Side-chain chemistry of a nanobody against a Bacteroidota nucleotidyltransferase domain

How can one binder cover both oily and charged surfaces? This site, on a nucleotidyltransferase domain-containing protein from a Bacteroidota bacterium, set a largely hydrophobic helical face beside a cluster of aspartates, with basic residues nearby. A nanobody had to bury nonpolar groups there without stranding charges away from water. All structures and binding effects here were computed, and only experiments could confirm them.

Target sequence: MISKNQIDRIKQILVKIEKPQMIYLFGSYAYGKPNESSDIDILVINDYNLPRRKRGLQARKELAKLRLPIDIIFYTPDEVNKYNDASLAFITSITQKGRKLYEQPTVE

Starting nanobody: QVQLVESGGGSVQPGGSLRLSCVVSGYIYSIKWVGWFRQVPGKGLEWVSGILTKSGTTYYADSVKGRFTISQDNAKNTVYLQMNSLKPEDTAMYYCAAVTINYYDGELTVYWGKGTQVTVSS

Backbone model:
Amino acid sequence: MISKNQIDRIKQILVKIEKPQMIYLFGSYAYGKPNESSDIDILVINDYNLPRRKRGLQARKELAKLRLPIDIIFYTPDEVNKYNDASLAFITSITQKGRKLYEQPTVE
Amino acid sequence: QVQLVESGGGSVQPGGSLRLSCVVSGYIYSIKWVGWFRQVPGKGLEWVSGILTKSGTTYYADSVKGRFTISQDNAKNTVYLQMNSLKPEDTAMYYCAAVTINYYDGELTVYWGKGTQVTVSS
């Protein structure tokens, strides 16, 4: 079972490397009942200008060193709040009711 | 591979009810989200409802909120859409879709059922 401290460590690594706008936790560890085979499901929101496959490569590399079962996806603010296909409806669902691990402060 | 089979469509009068089923098979542990979409011939797909399968969190389009309920039965690997207070504008082919995440690169794969027809007419 993955501890709260291990999730916080993942968050800290992501904030350092990706400097994201938002990090969401979803799946069993957010609001479900995790078990030993459960993945840690994470959505990172940032202003990426790369194809989805190429986003977050350095972060994936660093997180792999933790040897934890992490499913992580990287999306842009423009890609959320849309329901016009199943992938976007899924991502939008996470942003509406997922557990926020991190939100970048708004600066005027 | 993931396979989806919808059932429970049919014809009803306005105000009636139907329950759609989406039976999921294959690598079901990898599924993160199941959603219902609908399509009137000649129109685009419209999202109806979704569920984050690992947490059980549910979502609805404004046009169906309060009338439709999505639920899951993990013992039967089935997602349901209970449709109450049906209106003629709910007439469509209804599809379920499942989303998985590739463990190595985070790519999403979407699997679709073949659809089940719902017809609401007076």
């Amino acid at each position: 079972m993955i501890s709260k401290n291990q999730i916080d460590r993942i968050k800290q690594i992501l904030v350092k490397i990706e400097k994201p706008q938002m990090i969401y936790l979803f799946g069993s560890y957010a609001y479900g009942k995790p078990n030993e085979s459960s993945d840690i499901d994470i959505l990172v929101i940032n202003d990426y200008n790369l194809p989805r496959r190429k986003r977050g490569l350095q972060a994936r590399k660093e997180l792999a060193k933790l040897r934890l079962p992490i499913d992580i996806i990287f999306y842009t603010p423009d890609e959320v709040n849309k329901y016009n296909d199943a992938s976007l409806a899924f991502i939008t669902s996470i942003t509406q009711k997922g557990r926020k691990l991190y939100e970048q402060p708004t600066v005027e | 591979q993931v396979q989806l089979v919808e059932s429970g469509g049919g014809s009803v009068q306005p105000g009636g009810s139907l329950r759609l089923s989406c039976v999921v098979s294959g690598y079901i542990y990898s599924i993160k989200w199941v959603g219902w979409f609908r399509q009137v011939p000649g129109k685009g797909l419209e999202w109806v409802s979704g569920i984050l399968t690992k947490s059980g969190t549910t979502y609805y389009a404004d046009s169906v909120k309060g009338r439709f309920t999505i639920s899951q039965d993990n013992a039967k690997n089935t997602v349901y859409l209970q449709m109450n207070s049906l209106k003629p504008e709910d007439t469509a082919m209804y599809y379920c879709a499942a989303v998985t995440i590739n463990y190595y690169d985070g790519e999403l794969t979407v699997y679709w059922g073949k659809g089940t027809q719902v017809t609401v007419s007076s």

Numbering ran sequentially along each chain, without an antibody scheme. Every substitution was in the nanobody, and each candidate was built from and compared with the incumbent, the best design so far.

1. The first candidate changed Trp33 to Val, Glu107 to Asp and Leu108 to Tyr. Trp33, in CDR1, had contacted the target's Ala86, Ala89, Phe90 and Ser93. In CDR3, Glu107 had met target Arg53, and Leu108 target Ser87, Phe90 and Ile91. The combination was expected to reduce affinity sharply. No reliable binding arrangement emerged, leaving the cause unresolved, and the starting design remained the incumbent.

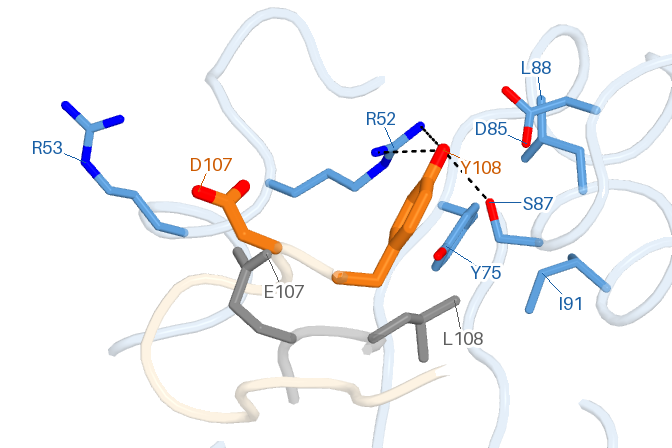
Leu108 to Tyr and Glu107 to Asp near target Arg53, Ser87 and Ile91, with old side chains gray, new ones orange and target residues blue. The close-ups each come from a single predicted structure, whose polar contacts are dashed; only those that persist from model to model count as bonds in the text.

2. Leu52 in CDR2, which rested on the target's Phe90 and Ile94, became Met. This was expected to enhance affinity, and the candidate became the incumbent. Met kept those contacts and added target Ser93, while small shifts occurred elsewhere along the helix. Its longer, unbranched side chain probably followed this surface more closely.

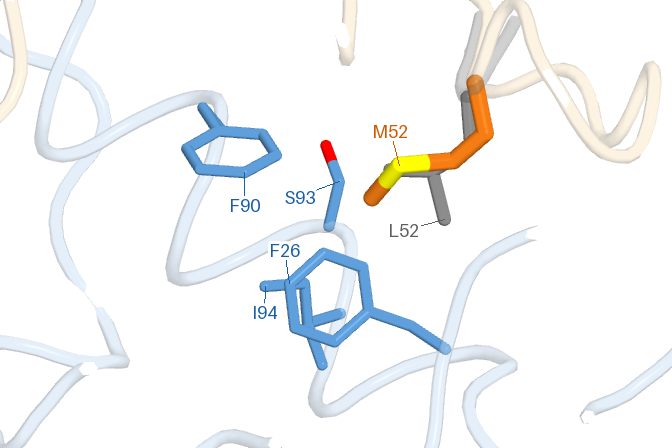
Leu52 to Met beside target Phe90, Ser93 and Ile94.

3. Gly106 in CDR3, only grazing the target's Arg60, Ile72 and Ile73, was changed to Leu. Expected affinity fell, and the substitution was dropped. Leu packed against Arg60 and Ile72, but the nanobody's Ile101 lost target Phe26, Asp71 and Phe90. The added bulk may have displaced the loop, sacrificing better contacts than it made.

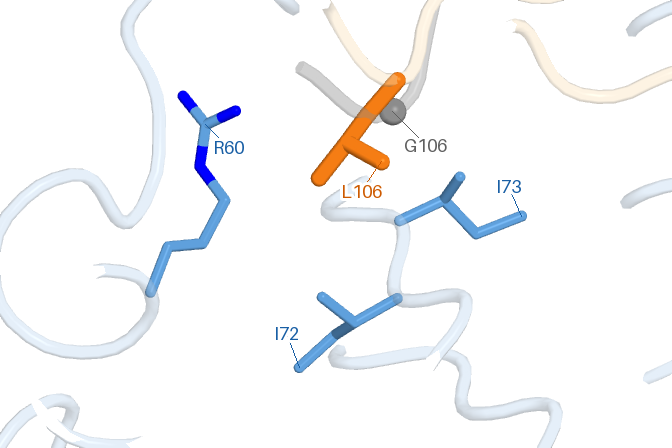
Gly106 to Leu beside target Arg60, Ile72 and Ile73.

4. This candidate changed Trp33 to Phe, Ile101 to Leu and Glu107 to Ile. On the target, Trp33 had hydrogen-bonded to Ser93 and covered Ala89 and Phe90, Ile101 had touched Phe26, Asp71, Ile73 and Phe90, and Glu107 had formed a salt bridge with Arg53. The set was expected to reduce affinity and was discarded. The hydrogen bond and salt bridge disappeared, and Leu101 missed Phe26 and Phe90. Any of these losses could have contributed.

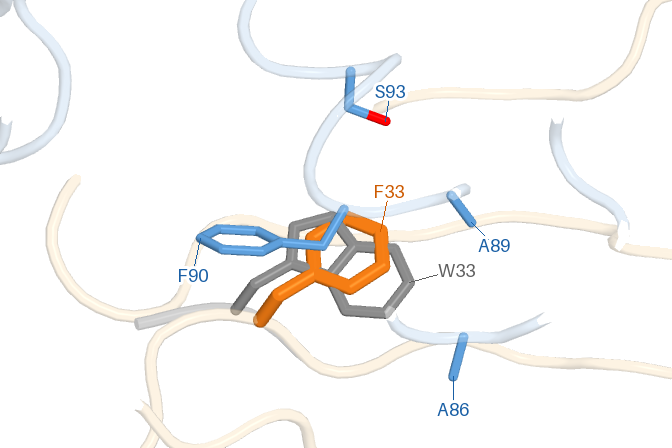
Trp33 to Phe beside target Ala89, Phe90 and Ser93.

5. Thr57 in CDR2, lying against the target's Lys97, was replaced by Pro. Enhanced affinity was expected, so Pro57 joined Met52 in the incumbent. Pro kept Lys97 and, along with Met52, reached target Tyr31, although light contacts elsewhere were lost. Its ring plausibly offered the aromatic side chain a nonpolar partner while stiffening the loop.

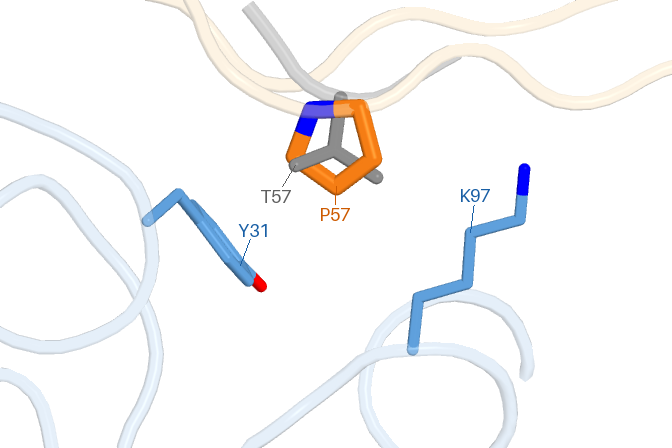
Thr57 to Pro beside target Tyr31 and Lys97.

6. The neighboring Gly56, which brushed the target's Tyr31, became Leu. This was expected to reduce affinity and was not kept. Leu found no lasting partner, even though the nanobody's Ser55 gained target Gly27 and Tyr31. The loop may have needed glycine's backbone freedom.

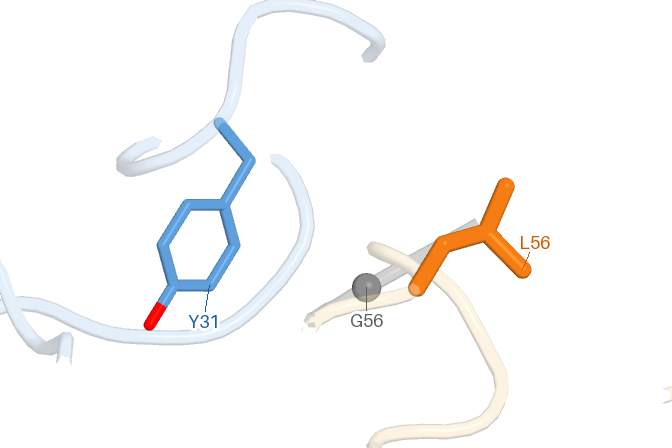
Gly56 to Leu near target Tyr31.

7. Val110 in CDR3, which sat on the target's Ala86, was enlarged to Leu. The expected effect was lower affinity, so Val stayed. Leu reached target Ser87 as well, but the framework's Phe37 lost target Asp85. A larger side chain may have nudged this end of the helix away from the framework.

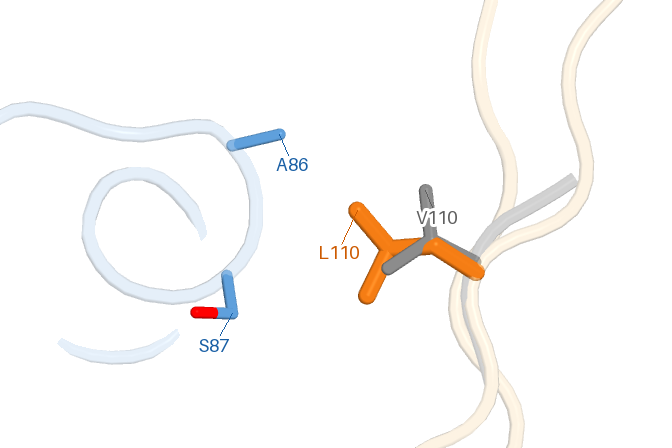
Val110 to Leu beside target Ala86 and Ser87.

8. Tyr59 to Arg was combined with Val99 to Leu and Tyr103 to Leu. Tyr59, in CDR2, had hydrogen-bonded to the target's Ser93 backbone and packed on Ser93, Gln96 and Lys97. Val99 had touched target Ala86 and Phe90, while Tyr103 had skimmed the region around target Asp71. A large drop in affinity was expected, and the incumbent stood. Arg59 made new hydrogen bonds, but Leu99 lost Ala86, and the framework's Phe37 and Trp47 lost target Ala89 and Tyr83. The polar gains apparently could not offset poorer packing.

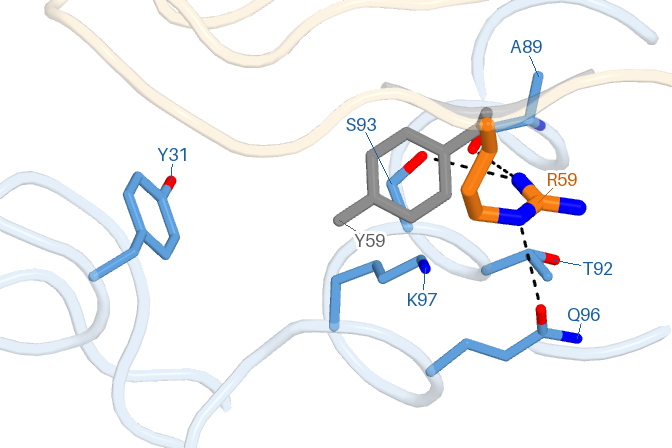
Tyr59 to Arg among target Ala89, Thr92, Ser93, Gln96 and Lys97.

9. In CDR3, Tyr103 became His, Tyr104 became Thr and Glu107 became Arg. The tyrosines had made only glancing contacts, near the target's Asp71 and Arg60, and Glu107 had leaned on target Arg53. Together the substitutions were expected to enhance affinity, and all entered the incumbent. His103 hydrogen-bonded to Asp71, Thr104 remained marginal, and Arg107 had no stable partner. A compact donor beside a carboxylate made chemical sense, but its contribution was not isolated.

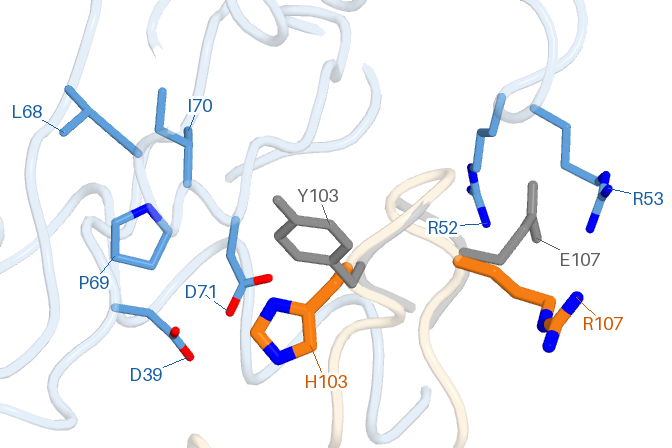
Tyr103 to His and Glu107 to Arg, with target Asp39, Arg52, Arg53 and Asp71.

10. Trp33, covering the target's Ala89 and Phe90 and hydrogen-bonding to Ser93, was changed to Asn. Expected affinity was essentially unchanged, and Trp was retained. Asn touched only Phe90, while the nanobody's His103 gained target Asp39. The large ring apparently mattered less than its contacts suggested.

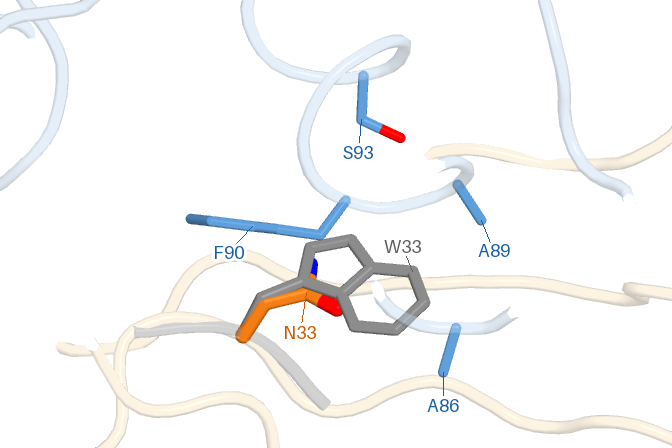
Trp33 to Asn beside target Ala89, Phe90 and Ser93.

11. This candidate returned Met52 to Leu, His103 to Tyr and Thr104 to Tyr. Met52 had touched the target's Tyr31, Phe90, Ser93 and Ile94, His103 had bonded to Asp71, and Thr104 had grazed Arg60. The reversions were expected to reduce affinity greatly and were rejected. Leu52 kept the same partners, but Tyr103 lost the hydrogen bond. That loss was the most visible explanation, though fit at position 52 could also have mattered.

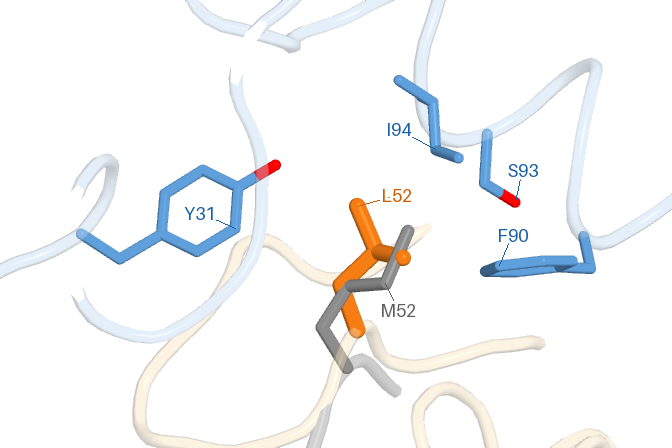
Met52 to Leu beside target Tyr31, Phe90, Ser93 and Ile94.

12. Leu108, packed against the target's Ser87, Phe90 and Ile91, became Pro. Expected affinity dropped steeply, and Leu stayed. Pro touched only Ser87. Its short ring probably could not reach the hydrophobic residues and may also have distorted the CDR3 backbone.

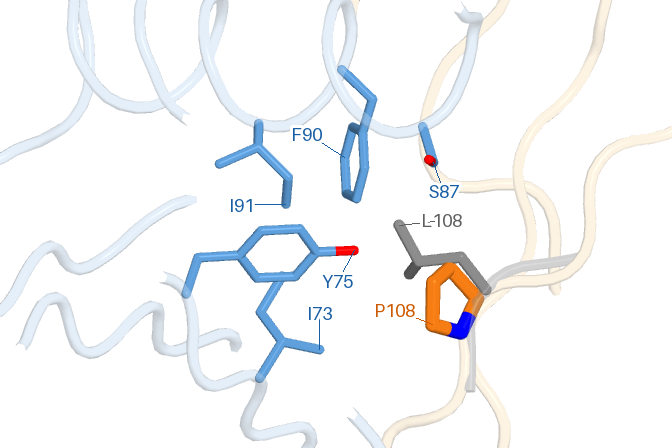
Leu108 to Pro beside target Ser87, Phe90 and Ile91.

13. The same Leu108, with the same helical contacts, was changed to Asn. This was expected to reduce affinity, leaving the incumbent in place. Asn hydrogen-bonded to the target's Tyr75 but gave up the packing. Since Asn is close to Leu in shape, the result suggested a need for nonpolar character.

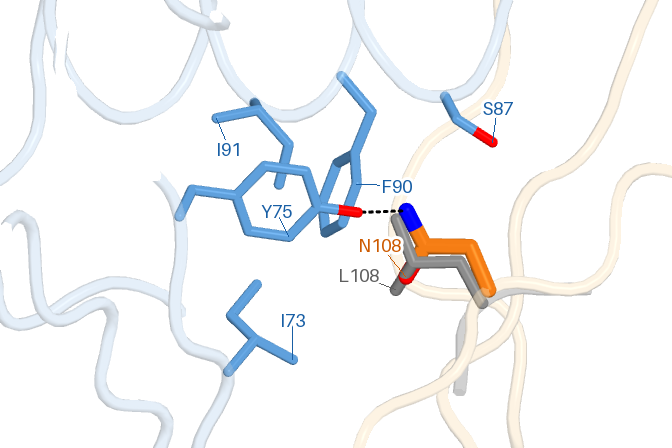
Leu108 to Asn among target Tyr75, Ser87, Phe90 and Ile91.

14. Lys32 to Leu came with Asp105 to Ser and Arg107 to Glu. Lys32, in CDR1, had formed salt bridges with the target's Asp39, Asp41 and Asp71 and touched Phe90. Asp105 had made a backbone hydrogen bond with target Arg60, and Arg107 had lacked a steady partner. Lower affinity was expected, and none was adopted. Ser105 kept the backbone bond and Glu107 stayed unengaged, but Leu32 held only Phe90, and the nanobody's Ile101 lost much of its packing. Removing the aspartates' countercharge was a likely cause, though untested alone.

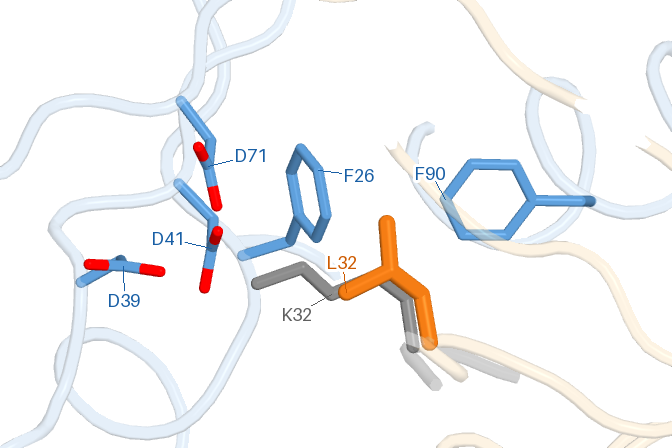
Lys32 to Leu beside target Asp39, Asp41, Asp71 and Phe90.

15. Arg107, which had no persistent target contact, became Leu. Little change in affinity was expected, so Arg remained. Leu lay against the target's Arg52 and Arg53, but packing on such flexible side chains probably offered little.

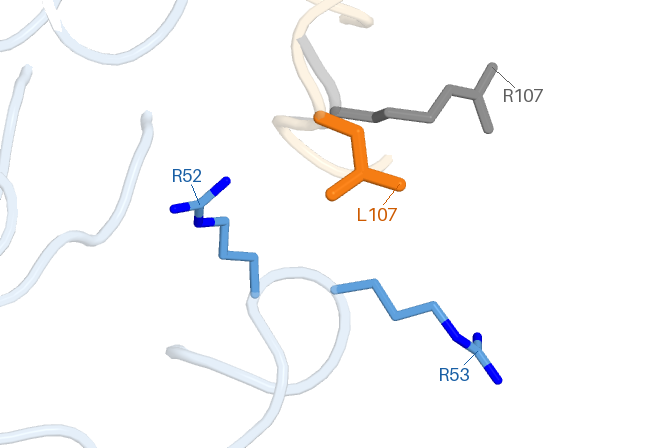
Arg107 to Leu near target Arg52 and Arg53.

16. This candidate changed Gly56 to Gln, Tyr59 to Asn and Asp105 to Glu. On the target, Gly56 had brushed Tyr31, Tyr59 had engaged Ser93, Gln96 and Lys97, and Asp105 had bonded to Arg60. The set was expected to reduce affinity markedly and was discarded. Gln56 found no partner, Asn59 traded its Ser93 hydrogen bond for one to Gln96, and Glu105 lost its bond. The nanobody's Thr58 also lost its backbone bond to Lys97. Disturbances in both loops may have added up.

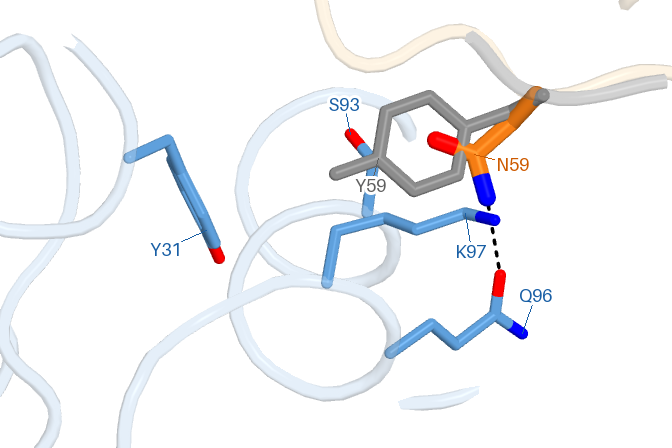
Tyr59 to Asn beside target Ser93, Gln96 and Lys97.

17. Ser55 became Thr, His103 became Lys and Gly106 became Glu. Ser55 had grazed the target's Lys33, His103 had bonded to Asp71, and Gly106 had lain near Arg60, Ile72 and Ile73. Much lower affinity was expected, and the incumbent held. Thr55 stayed peripheral, while Lys103 formed salt bridges with target Asp39 and Asp71, and Glu106 with Arg60. However, Glu106 also approached the like-charged Asp71, and the nanobody's Asp105 lost its backbone bond. Repulsion and crowding may have outweighed the new ion pairs.

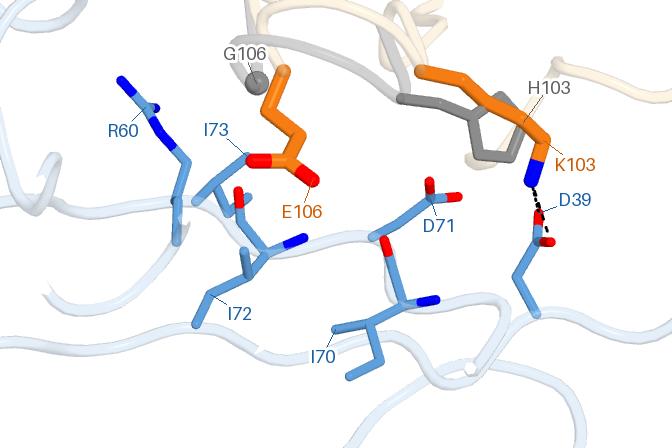
Gly106 to Glu and His103 to Lys among target Asp39, Arg60, Asp71 and Ile72.

18. Tyr59, hydrogen-bonded to the target's Ser93 backbone and packed on Ser93, Gln96 and Lys97, was changed to Leu. Affinity was expected to stay about level, and Tyr was kept. Leu still packed on Ser93 and Gln96, though its hydrogen bond and that of neighboring Thr58 were gone. Nonpolar coverage of the helix seemed sufficient.

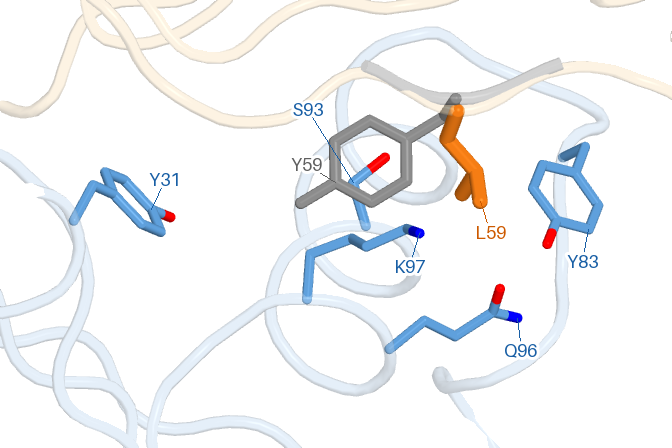
Tyr59 to Leu beside target Ser93, Gln96 and Lys97.

19. Tyr59, with those same contacts, became Lys. This was expected to reduce affinity and was not carried forward. Lys hydrogen-bonded to the target's Tyr83 and Gln96 but left Ser93, and the nanobody's Trp33 and Thr58 lost their hydrogen bonds. Poorer coverage and a positive charge near target Lys97 were plausible reasons.

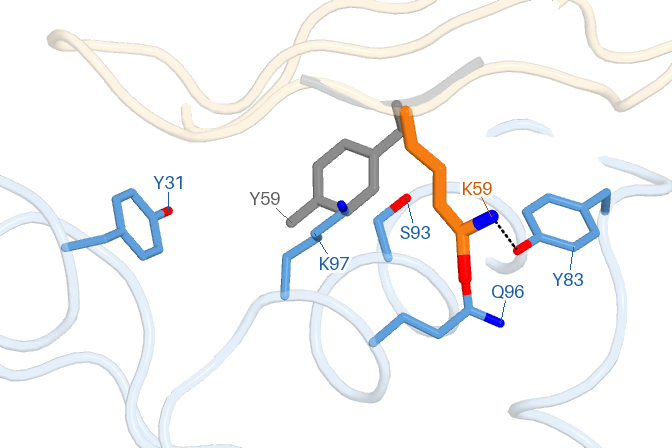
Tyr59 to Lys among target Tyr83, Ser93, Gln96 and Lys97.

The best design overall was candidate 9, carrying Met52, Pro57, His103, Thr104 and Arg107. Its interface was confidently modelled, and its expected affinity was far above that of the start.

Final nanobody: QVQLVESGGGSVQPGGSLRLSCVVSGYIYSIKWVGWFRQVPGKGLEWVSGIMTKSGPTYYADSVKGRFTISQDNAKNTVYLQMNSLKPEDTAMYYCAAVTINHTDGRLTVYWGKGTQVTVSS

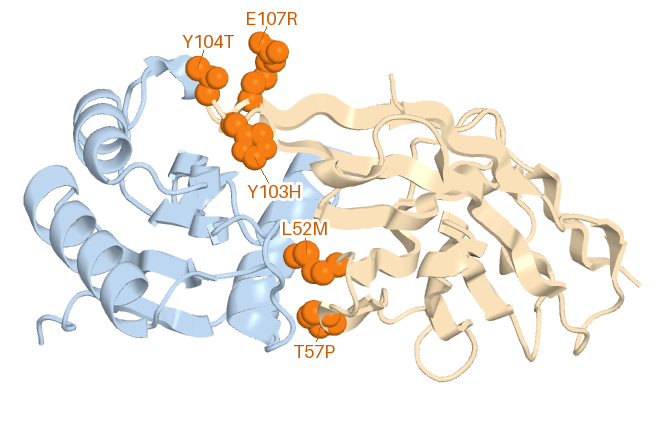
The final complex, with the target pale blue, the nanobody pale orange and side chains that differ from the start as orange spheres.

For this target, the predictions favored closely fitted nonpolar side chains on the helical face around Phe90. The nanobody's Met52, Val99, Ile101 and Leu108 surrounded that residue, framework aromatics and Val110 covered the helix's near end, and Pro57 met target Tyr31 and Lys97. At the target's aspartate cluster, the favored designs paired a positive Lys32 with a compact hydrogen-bonding His103, although neither was tested alone. Nanobody position 59 accepted Tyr or Leu, position 33 tolerated Asn, and position 107 accepted Arg or Leu. The predictions argued against replacing the glycines at 56 and 106 with larger residues, enlarging Val110, putting Pro or a polar group at 108, or placing a positive charge at 59. New hydrogen bonds and salt bridges offered no expected gain when they came at the cost of established packing.